Scientist: The surface this nanobody covers is a stretch of helices with exposed aromatic and aliphatic side chains, bordered by acidic loops. It belongs to a CdiI immunity protein domain-containing protein from Actinomycetes.

The target is: MALRPQVRDLVDAGPFPDEDADEESFERVERLLDRITKPVTDEEAQALATVFGPDDCYGMSWTLLHLIETAPGARTARYPAHPENPWRELLNNRVQAAGEH

The starting binder is: QVQLVESGGGLVQPGGSLRLSCVASGFTFSTNRWIEVGWFRQAPGKEREGLSLISEGRRSYTSYSDSVKGRFTISRDNAKNTVYLQMNSLKPEDTAVYYCVAWRVTRTGANTYWGQGTQVTVSS

Structure prediction before any mutation:
């Protein structure tokens, strides 16, 4: 409902490829990610959190994390944990860091 | 064992400059795309505020909060395993404890490491 087409296109491409994937897979995801303008909405941030793959994907996972954190509700968001996806755990840790000290 | 140690804080007059350092041990910034480093600050009675980030992303990445953009510059010296925050045009509202933070991701989890903080006081 509230996903812009450029966000939906990346979400539909699925999780980021593992770093051993072919160059075309990497380049496709990079182009999709580059189309998304900041900020994202809170709904878009939740959808984008499903896109993290198993590793840092040549730094694209950091770019995705930074994009997600542009959402207006980023400081209070909670992303469902996934045992094999440390990037969602990282997002939640960054939320907690903003609220504590 | 990972440690972050800040230094370079102190007392400075409005309009002055300081450079903070964050020295890491237990891992290496320069060769690990799995690490992001940042600076936060906390003034008495206020929430912790994120100021700036640096990482190796697809390209070198830096960001700044609106409150410091144009006055503060984050940088990294890989040979010294150190991240800096150059603070120019300091104002009394910049008075706070400044913290270095690192986020490290592995395939099995994510960790957050905080330094002890260094006090910056901007006062005439």
């Amino acid at each position: 409902m509230a996903l812009r087409p450029q966000v939906r296109d990346l979400v539909d491409a699925g999780p980021f490829p593992d770093e051993d994937a072919d160059e075309e897979s990497f380049e496709r995801v990079e182009r999709l990610l580059d189309r998304i303008t900041k900020p994202v909405t809170d709904e878009e941030a939740q959808a984008l959190a499903t896109v993290f793959g198993p590793d840092d994907c040549y730094g694209m996972s950091w770019t995705l994390l930074h994009l997600i954190e542009t959402a207006p509700g980023a400081r209070t968001a909670r992303y469902p944990a996934h045992p094999e996806n440390p990037w969602r755990e990282l997002l939640n840790n960054r939320v907690q860091a903003a609220g504590e000290h | 064992q990972v440690q972050l140690v800040e230094s370079g804080g102190g007392l400075v007059q409005p309009g002055g400059s300081l450079r903070l350092s964050c020295v890491a041990s237990g891992f290496t910034f320069s060769t690990n795309r799995w690490i992001e480093v940042g600076w936060f600050r906390q003034a008495p009675g206020k929430e912790r505020e994120g100021l700036s980030l640096i990482s190796e992303g697809r390209r070198s990445y830096t960001s700044y909060s609106d409150s410091v953009k144009g006055r503060f510059t984050i940088s990294r010296d890989n040979a010294k395993n150190t991240v800096y925050l150059q603070m120019n045009s300091l104002k009394p509202e910049d008075t706070a404890v400044y913290y270095c933070v690192a986020w490290r991701v592995t395939r099995t989890g994510a960790n957050t490491y905080w330094g002890q903080g260094t006090q910056v006081t901007v006062s005439s």

Numbering runs sequentially along each chain, with no antibody scheme. How do the two meet?

Colleague: Every structure and outcome here is computed, not measured. The binder's CDR1 reaches target D55, D56, W62, H66 and R94. CDR2 lies by target E30, M60 and H66, while CDR3 covers the patch around target P86, W87 and L90.

Scientist: The first step is S55Y+R59S, in CDR2. Binder S55 grazes target H66, and R59 has no lasting partner. Say whether the pair raises predicted binding.

Colleague: It does, and this becomes the incumbent, the design that subsequent edits build on. Y55 rests against target W62, while S59 stays free. Framework F40 also gains contact with target A97 and A98. Aromatic packing is a plausible reason, though neither edit is tested alone.

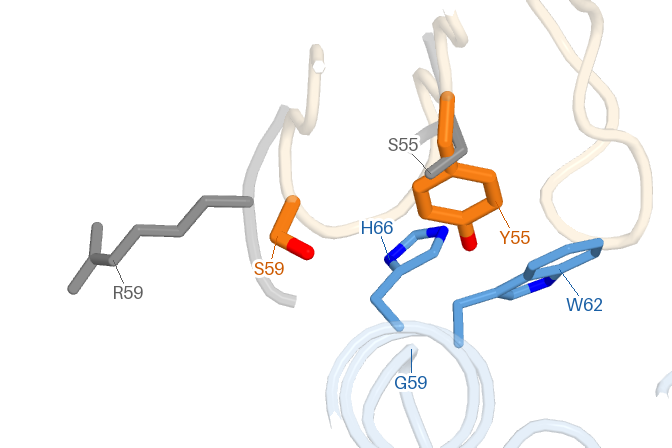
S55Y+R59S near target G59, W62 and H66, with old side chains gray, new ones orange and target residues blue. Here and below, any dashes link polar atoms that lie close in one sampled model; the discussion ignores those that don't recur across predictions.

Scientist: In CDR1, R33 forms salt bridges with target E19 and D56 and a backbone hydrogen bond to W62. In CDR3, V105 sits against target W62, P86 and W87. Is predicted binding enhanced by R33K+V105E?

Colleague: No, diminished, so the incumbent stays. K33 holds no stable contact. E105 still meets target P86 and hydrogen-bonds to W87, but leaves W62. Putting a charge in a greasy patch may be costly, though either edit could be responsible.

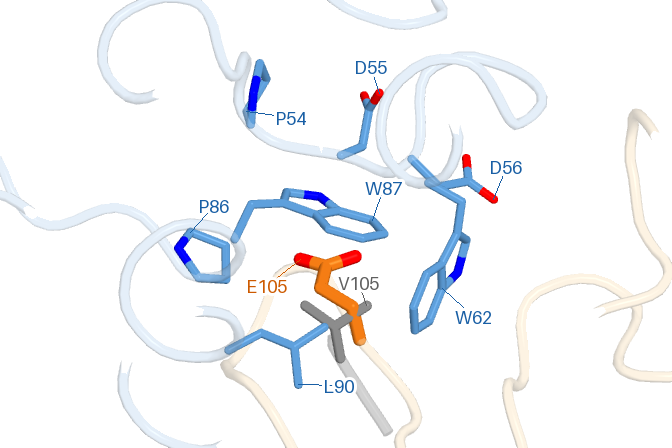
V105E with target residues including W62, P86, W87 and L90.

Scientist: V105Y alone replaces that valine beside target W62, P86 and W87. Is the binder expected to be weaker or stronger?

Colleague: Much weaker, and the edit is dropped. No reliable bound arrangement emerges, so there are no new contacts to read. My inference is that the site suits a compact nonpolar side chain and lacks room for tyrosine.

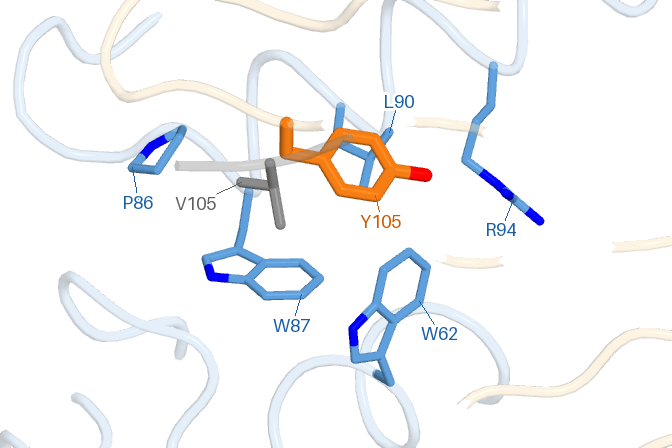
V105Y with target W62, P86, W87, L90 and R94.

Scientist: W34, in CDR1, lies against target D55 and D56. Does W34Y help or hurt predicted binding?

Colleague: Neither, so tryptophan stays. Y34 keeps target D56 and gives up D55. The smaller ring apparently covers enough of this loop.

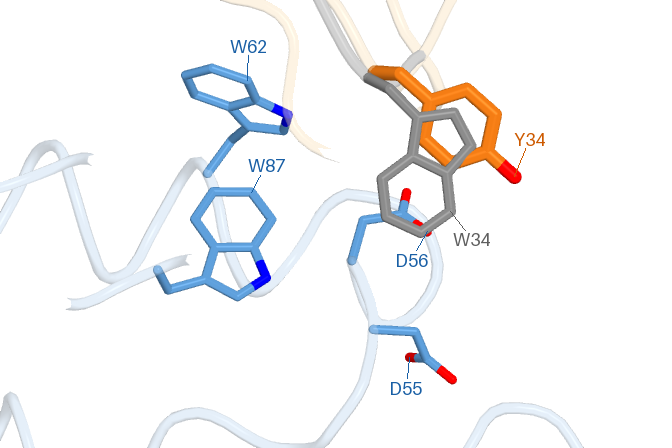
W34Y with target D55, D56, W62 and W87.

Scientist: In CDR2, Y55 touches target W62, and Y61 touches target H66. True or false: compared with the incumbent, Y55P+Y61K changes predicted binding very little.

Colleague: False; it deteriorates, and both tyrosines stay. P55 contacts target W62 and H66, while K61 finds no regular partner. Lost aromatic surface or proline's constraint on the backbone could be the cause, but the pair doesn't separate them.

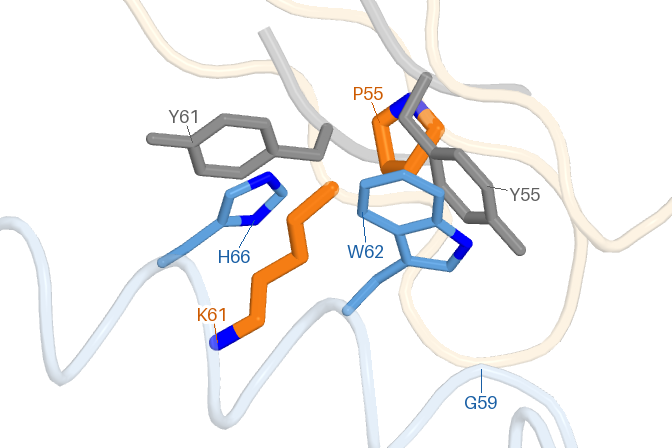
Y55P+Y61K with target G59, W62 and H66.

Scientist: E36, in CDR1, nestles against target W62 and H66, hydrogen-bonds to that histidine and forms a salt bridge with target R94. Say whether E36I raises modelled binding.

Colleague: It doesn't; it lowers it sharply and is discarded. The variant can't be placed on the target with confidence. Isoleucine lacks glutamate's reach and its carboxylate, which probably leaves target H66 and R94 without a polar partner.

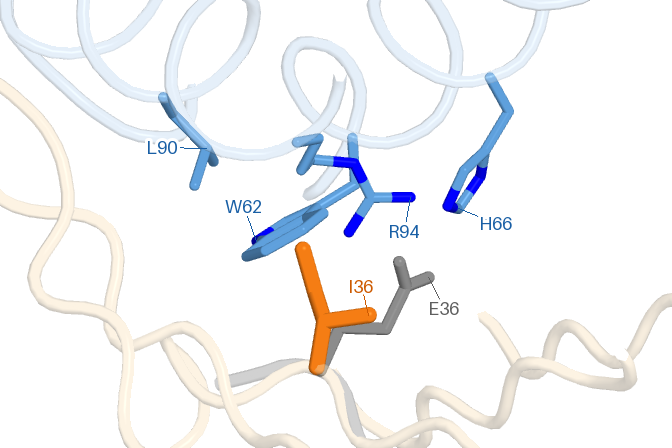
E36I laid onto the incumbent's pose, with target W62, H66, L90 and R94.

Scientist: R33I removes the arginine that pairs with target E19 and D56. Is binding predicted to be enhanced?

Colleague: No, essentially unaltered, and R33 is retained. I33 makes no persistent contact, so those salt bridges seem to add little, perhaps because water serves the charges about as well. That casts suspicion on V105E in the earlier pair, without proving it.

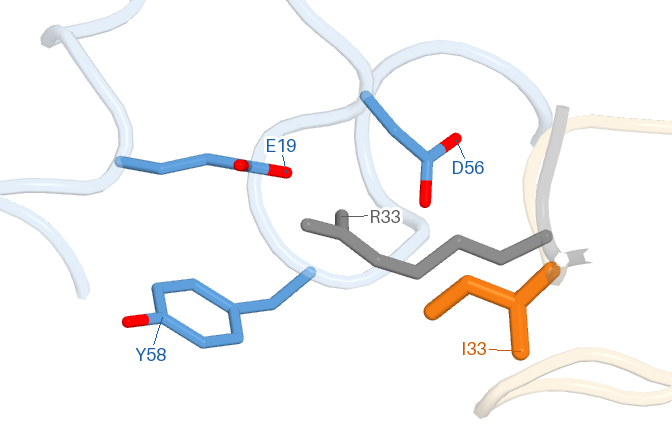
R33I with target E19, D56 and Y58.

Scientist: E36L puts leucine where glutamate engages target W62, H66 and R94. Weaker or stronger, in the prediction?

Colleague: Far weaker, so E36 remains. Again there is no trustworthy bound structure. Leucine branches differently from isoleucine yet fares similarly, suggesting that the trouble is the loss of glutamate's polar fit.

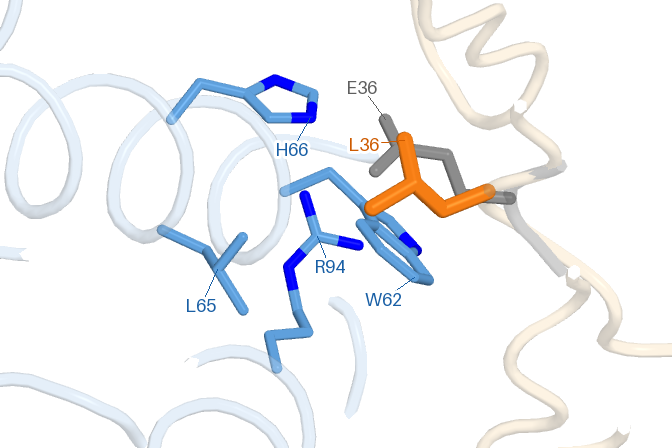
E36L laid onto the incumbent's pose, with target W62, L65, H66 and R94.

Scientist: Y61N takes away the CDR2 ring that leans on target H66. Is it expected to help or hurt?

Colleague: Neither, and the incumbent stands. N61 has no consistent contact, while small gains and losses appear elsewhere. The ring's contact with the histidine looks dispensable, at least with a small polar replacement.

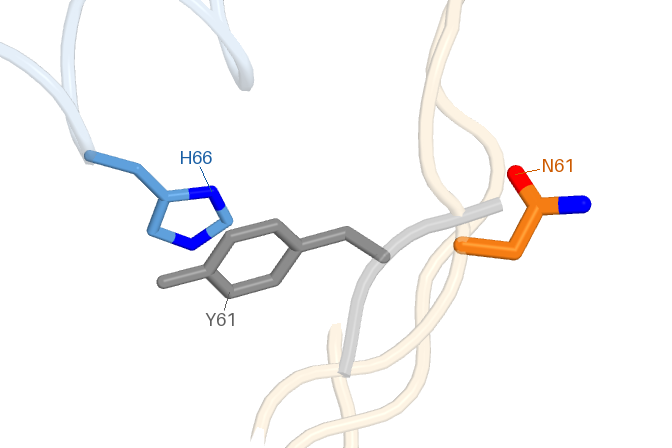
Y61N with target H66.

Scientist: I35, in CDR1, only brushes target W62. True or false: I35V changes computed binding very little.

Colleague: True, and it isn't carried forward. V35 is just as marginal to target W62, so the missing carbon was probably doing little at the interface.

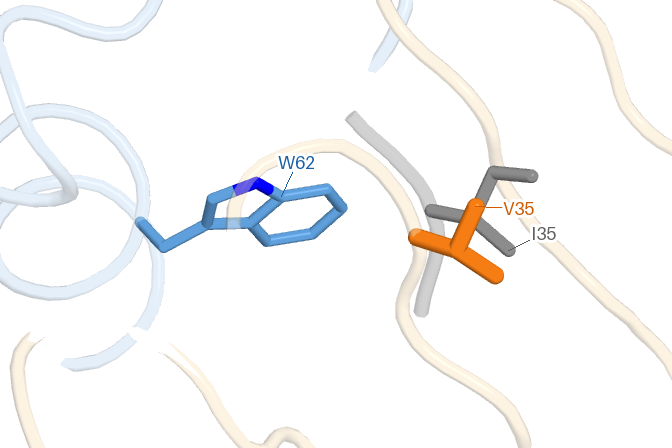
I35V with target W62.

Scientist: Y55A+Y61H replaces the tyrosines resting on target W62 and H66, respectively. Say whether that raises predicted binding.

Colleague: It doesn't; it lowers it, and the pair is set aside. A55 still touches target W62, H61 merely skims target T63, and binder R33 loses its backbone hydrogen bond to target W62. Since Y61N is tolerated, losing the ring at 55 is a reasonable suspect, although histidine may carry its own cost.

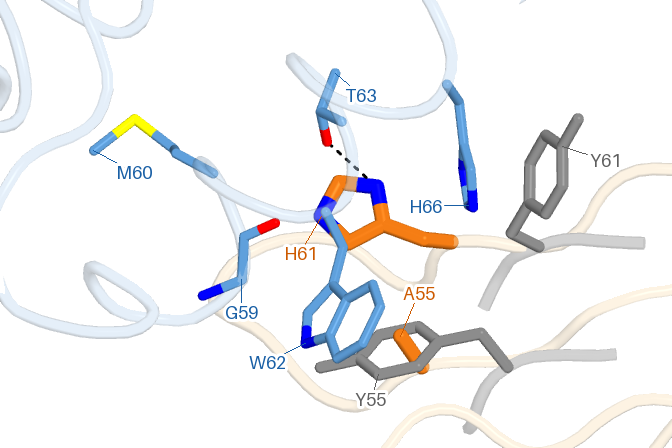
Y55A+Y61H with target G59, M60, W62, T63 and H66.

Scientist: T106, in CDR3, hardly reaches target P86. Is modelled binding enhanced by the T106L variant?

Colleague: No, essentially unaltered, so threonine stays. L106 remains at the fringe of target P86. Extra hydrophobic surface presumably earns little with nothing to bury it against.

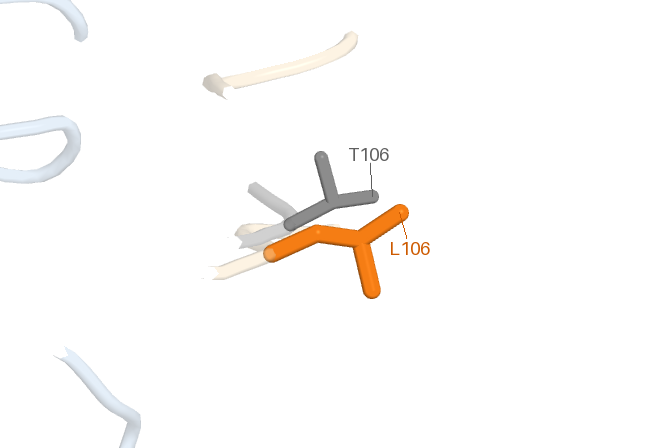
T106L, with no target residue close enough to be drawn.

Scientist: G109, also in CDR3, makes glancing contact with target P86 and E89. Is the binder with G109S predicted to be weaker or stronger?

Colleague: Stronger, and G109S joins S55Y+R59S in the incumbent. S109 touches the same residues just as lightly. Elsewhere, binder K46 gains a backbone hydrogen bond to target H101, and binder E47 loses its salt bridge to target R75. The contacts don't clearly explain the gain; serine might steady the loop, being less flexible than glycine.

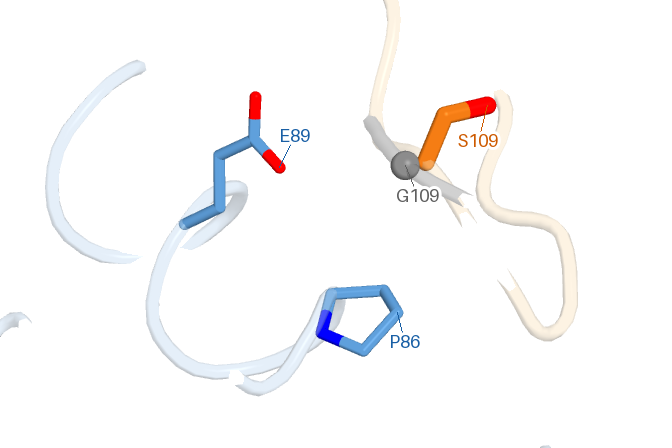
G109S with target P86 and E89.

Scientist: In this incumbent, Y61 still lies on target H66. Does Y61L help or hurt in the prediction?

Colleague: It hurts, so tyrosine is kept. L61 preserves the contact with target H66, but binder Q42 and K46 lose their hold on the target's tail, at E100 and H101. Asparagine gave up the histidine contact without a penalty, so local packing doesn't account for this result.

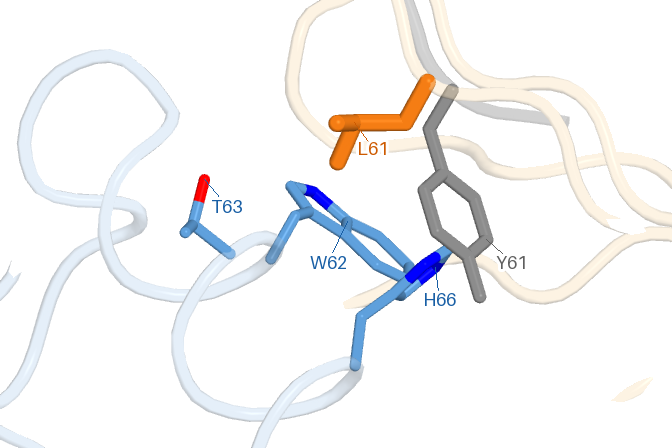
Y61L with target W62, T63 and H66.

Scientist: R107, in CDR3, lies along target D55 and forms a salt bridge with it. True or false: R107H changes expected binding very little.

Colleague: False; it deteriorates, and arginine stays. H107 still touches target D55 but without the salt bridge, and binder K46 loses its bond to target H101. Histidine is shorter and mostly neutral, likely a poorer match for this acidic loop.

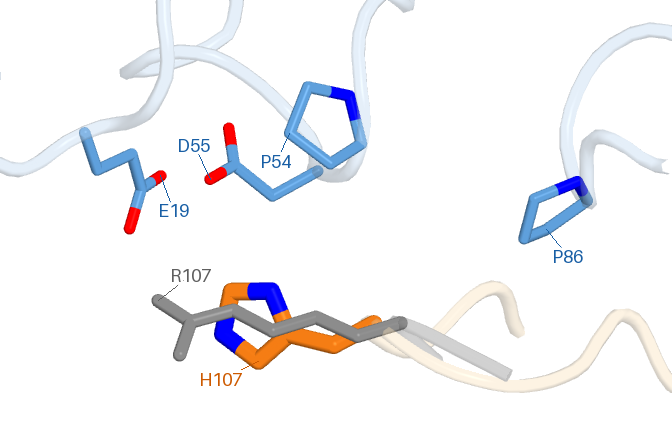
R107H with target E19, P54, D55 and P86.

Scientist: E36D+T108A shortens the acid that meets target W62, H66 and R94, and trims a CDR3 threonine that scarcely reaches target P86. Say whether it raises computed binding.

Colleague: It doesn't; it lowers it greatly, and neither edit is kept. D36 retains the hydrogen bond to target H66 and the salt bridge to R94, but no longer nestles against the histidine. A108 has no stable partner. Aspartate may be too short to fit comfortably, though the contacts change modestly for so large a drop, and T108A could contribute.

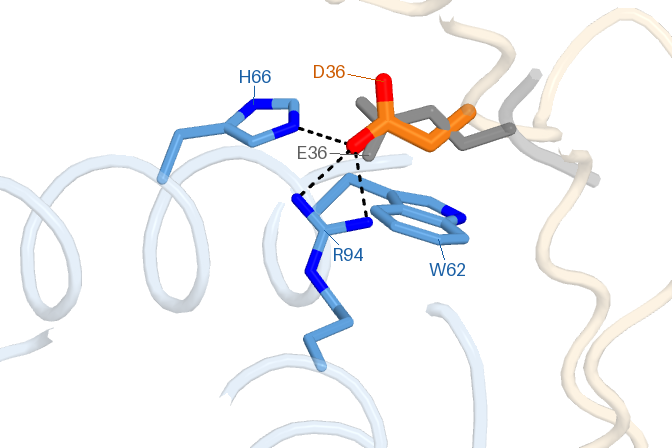
E36D with target W62, H66 and R94.

Scientist: W34I+E36W replaces both the CDR1 ring on target D55 and D56 and the glutamate engaging target W62, H66 and R94. Is predicted binding enhanced?

Colleague: No, greatly diminished, and the incumbent holds. No dependable complex emerges. A bulky, uncharged residue at 36 is the likelier culprit, given the single edits there, but W34I isn't tested separately.

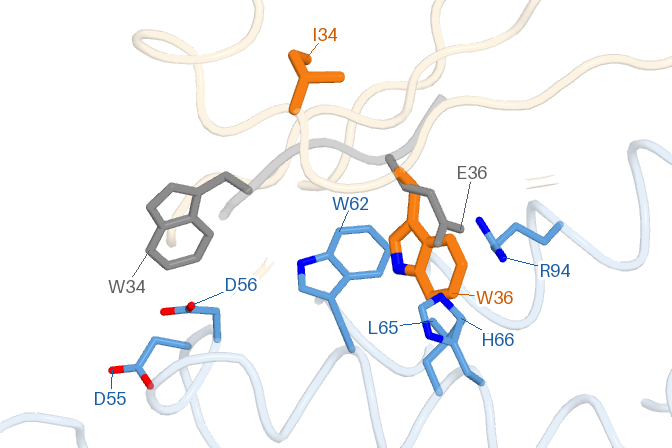
W34I+E36W laid onto the incumbent's pose, with target residues including D55, D56, W62, H66 and R94.

Scientist: W103, in CDR3, presses against target L90 and R94. Weaker or stronger, as modelled: the binder with W103F?

Colleague: Stronger, making it the new incumbent. F103 keeps both contacts and adds target A97. Binder V105 regains target L90, and binder A110 makes a backbone hydrogen bond to target N93, although binder Q42 and K46 release the target's tail. The smaller ring may let CDR3 settle closer to this helix.

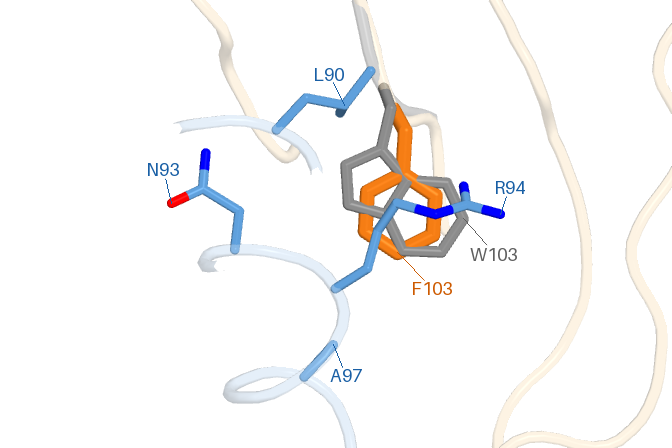
W103F with target L90, N93, R94 and A97.

Scientist: Which design comes out best overall?

Colleague: The one carrying S55Y+R59S+W103F+G109S. It is predicted to bind far better than the start, with moderate confidence in the modelled interface.

Its sequence is: QVQLVESGGGLVQPGGSLRLSCVASGFTFSTNRWIEVGWFRQAPGKEREGLSLIYEGRSSYTSYSDSVKGRFTISRDNAKNTVYLQMNSLKPEDTAVYYCVAFRVTRTSANTYWGQGTQVTVSS

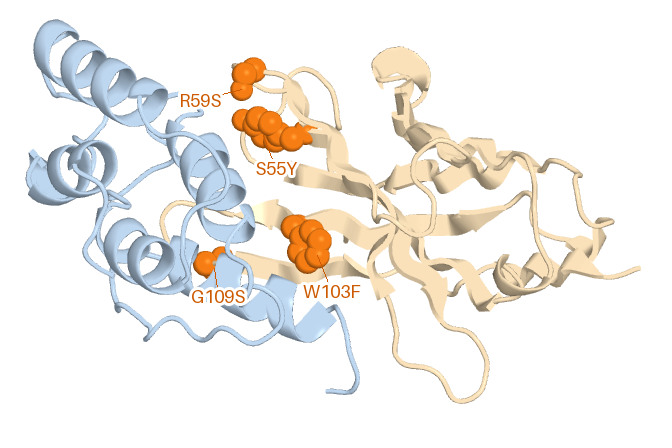
The whole final complex, with the target pale blue, the binder pale orange and side chains that differ from the start as orange spheres.

Scientist: So what does this target want from a binder?

Colleague: The predictions favor a polar anchor surrounded by well-sized nonpolar groups. The anchor is glutamate at binder position 36, reaching target H66 and R94. Beside it, they favor compact valine at 105 against target W62, P86, W87 and L90, and phenylalanine over tryptophan at 103 against target L90, R94 and A97. Tyrosine at 55 on target W62 is favored too, though it arrives together with R59S. At the rim, they prefer arginine at 107 near target D55, and serine over glycine at 109.

They disfavor hydrophobic replacements at 36, a large ring at 105, histidine at 107 and leucine at 61. Paired edits also caution against shortening the acid at 36, charging 105 or removing the ring at 55. The single edits at binder positions 33, 34, 35 and 106 leave predicted binding about level, so even a conspicuous salt bridge like that of R33 may contribute little.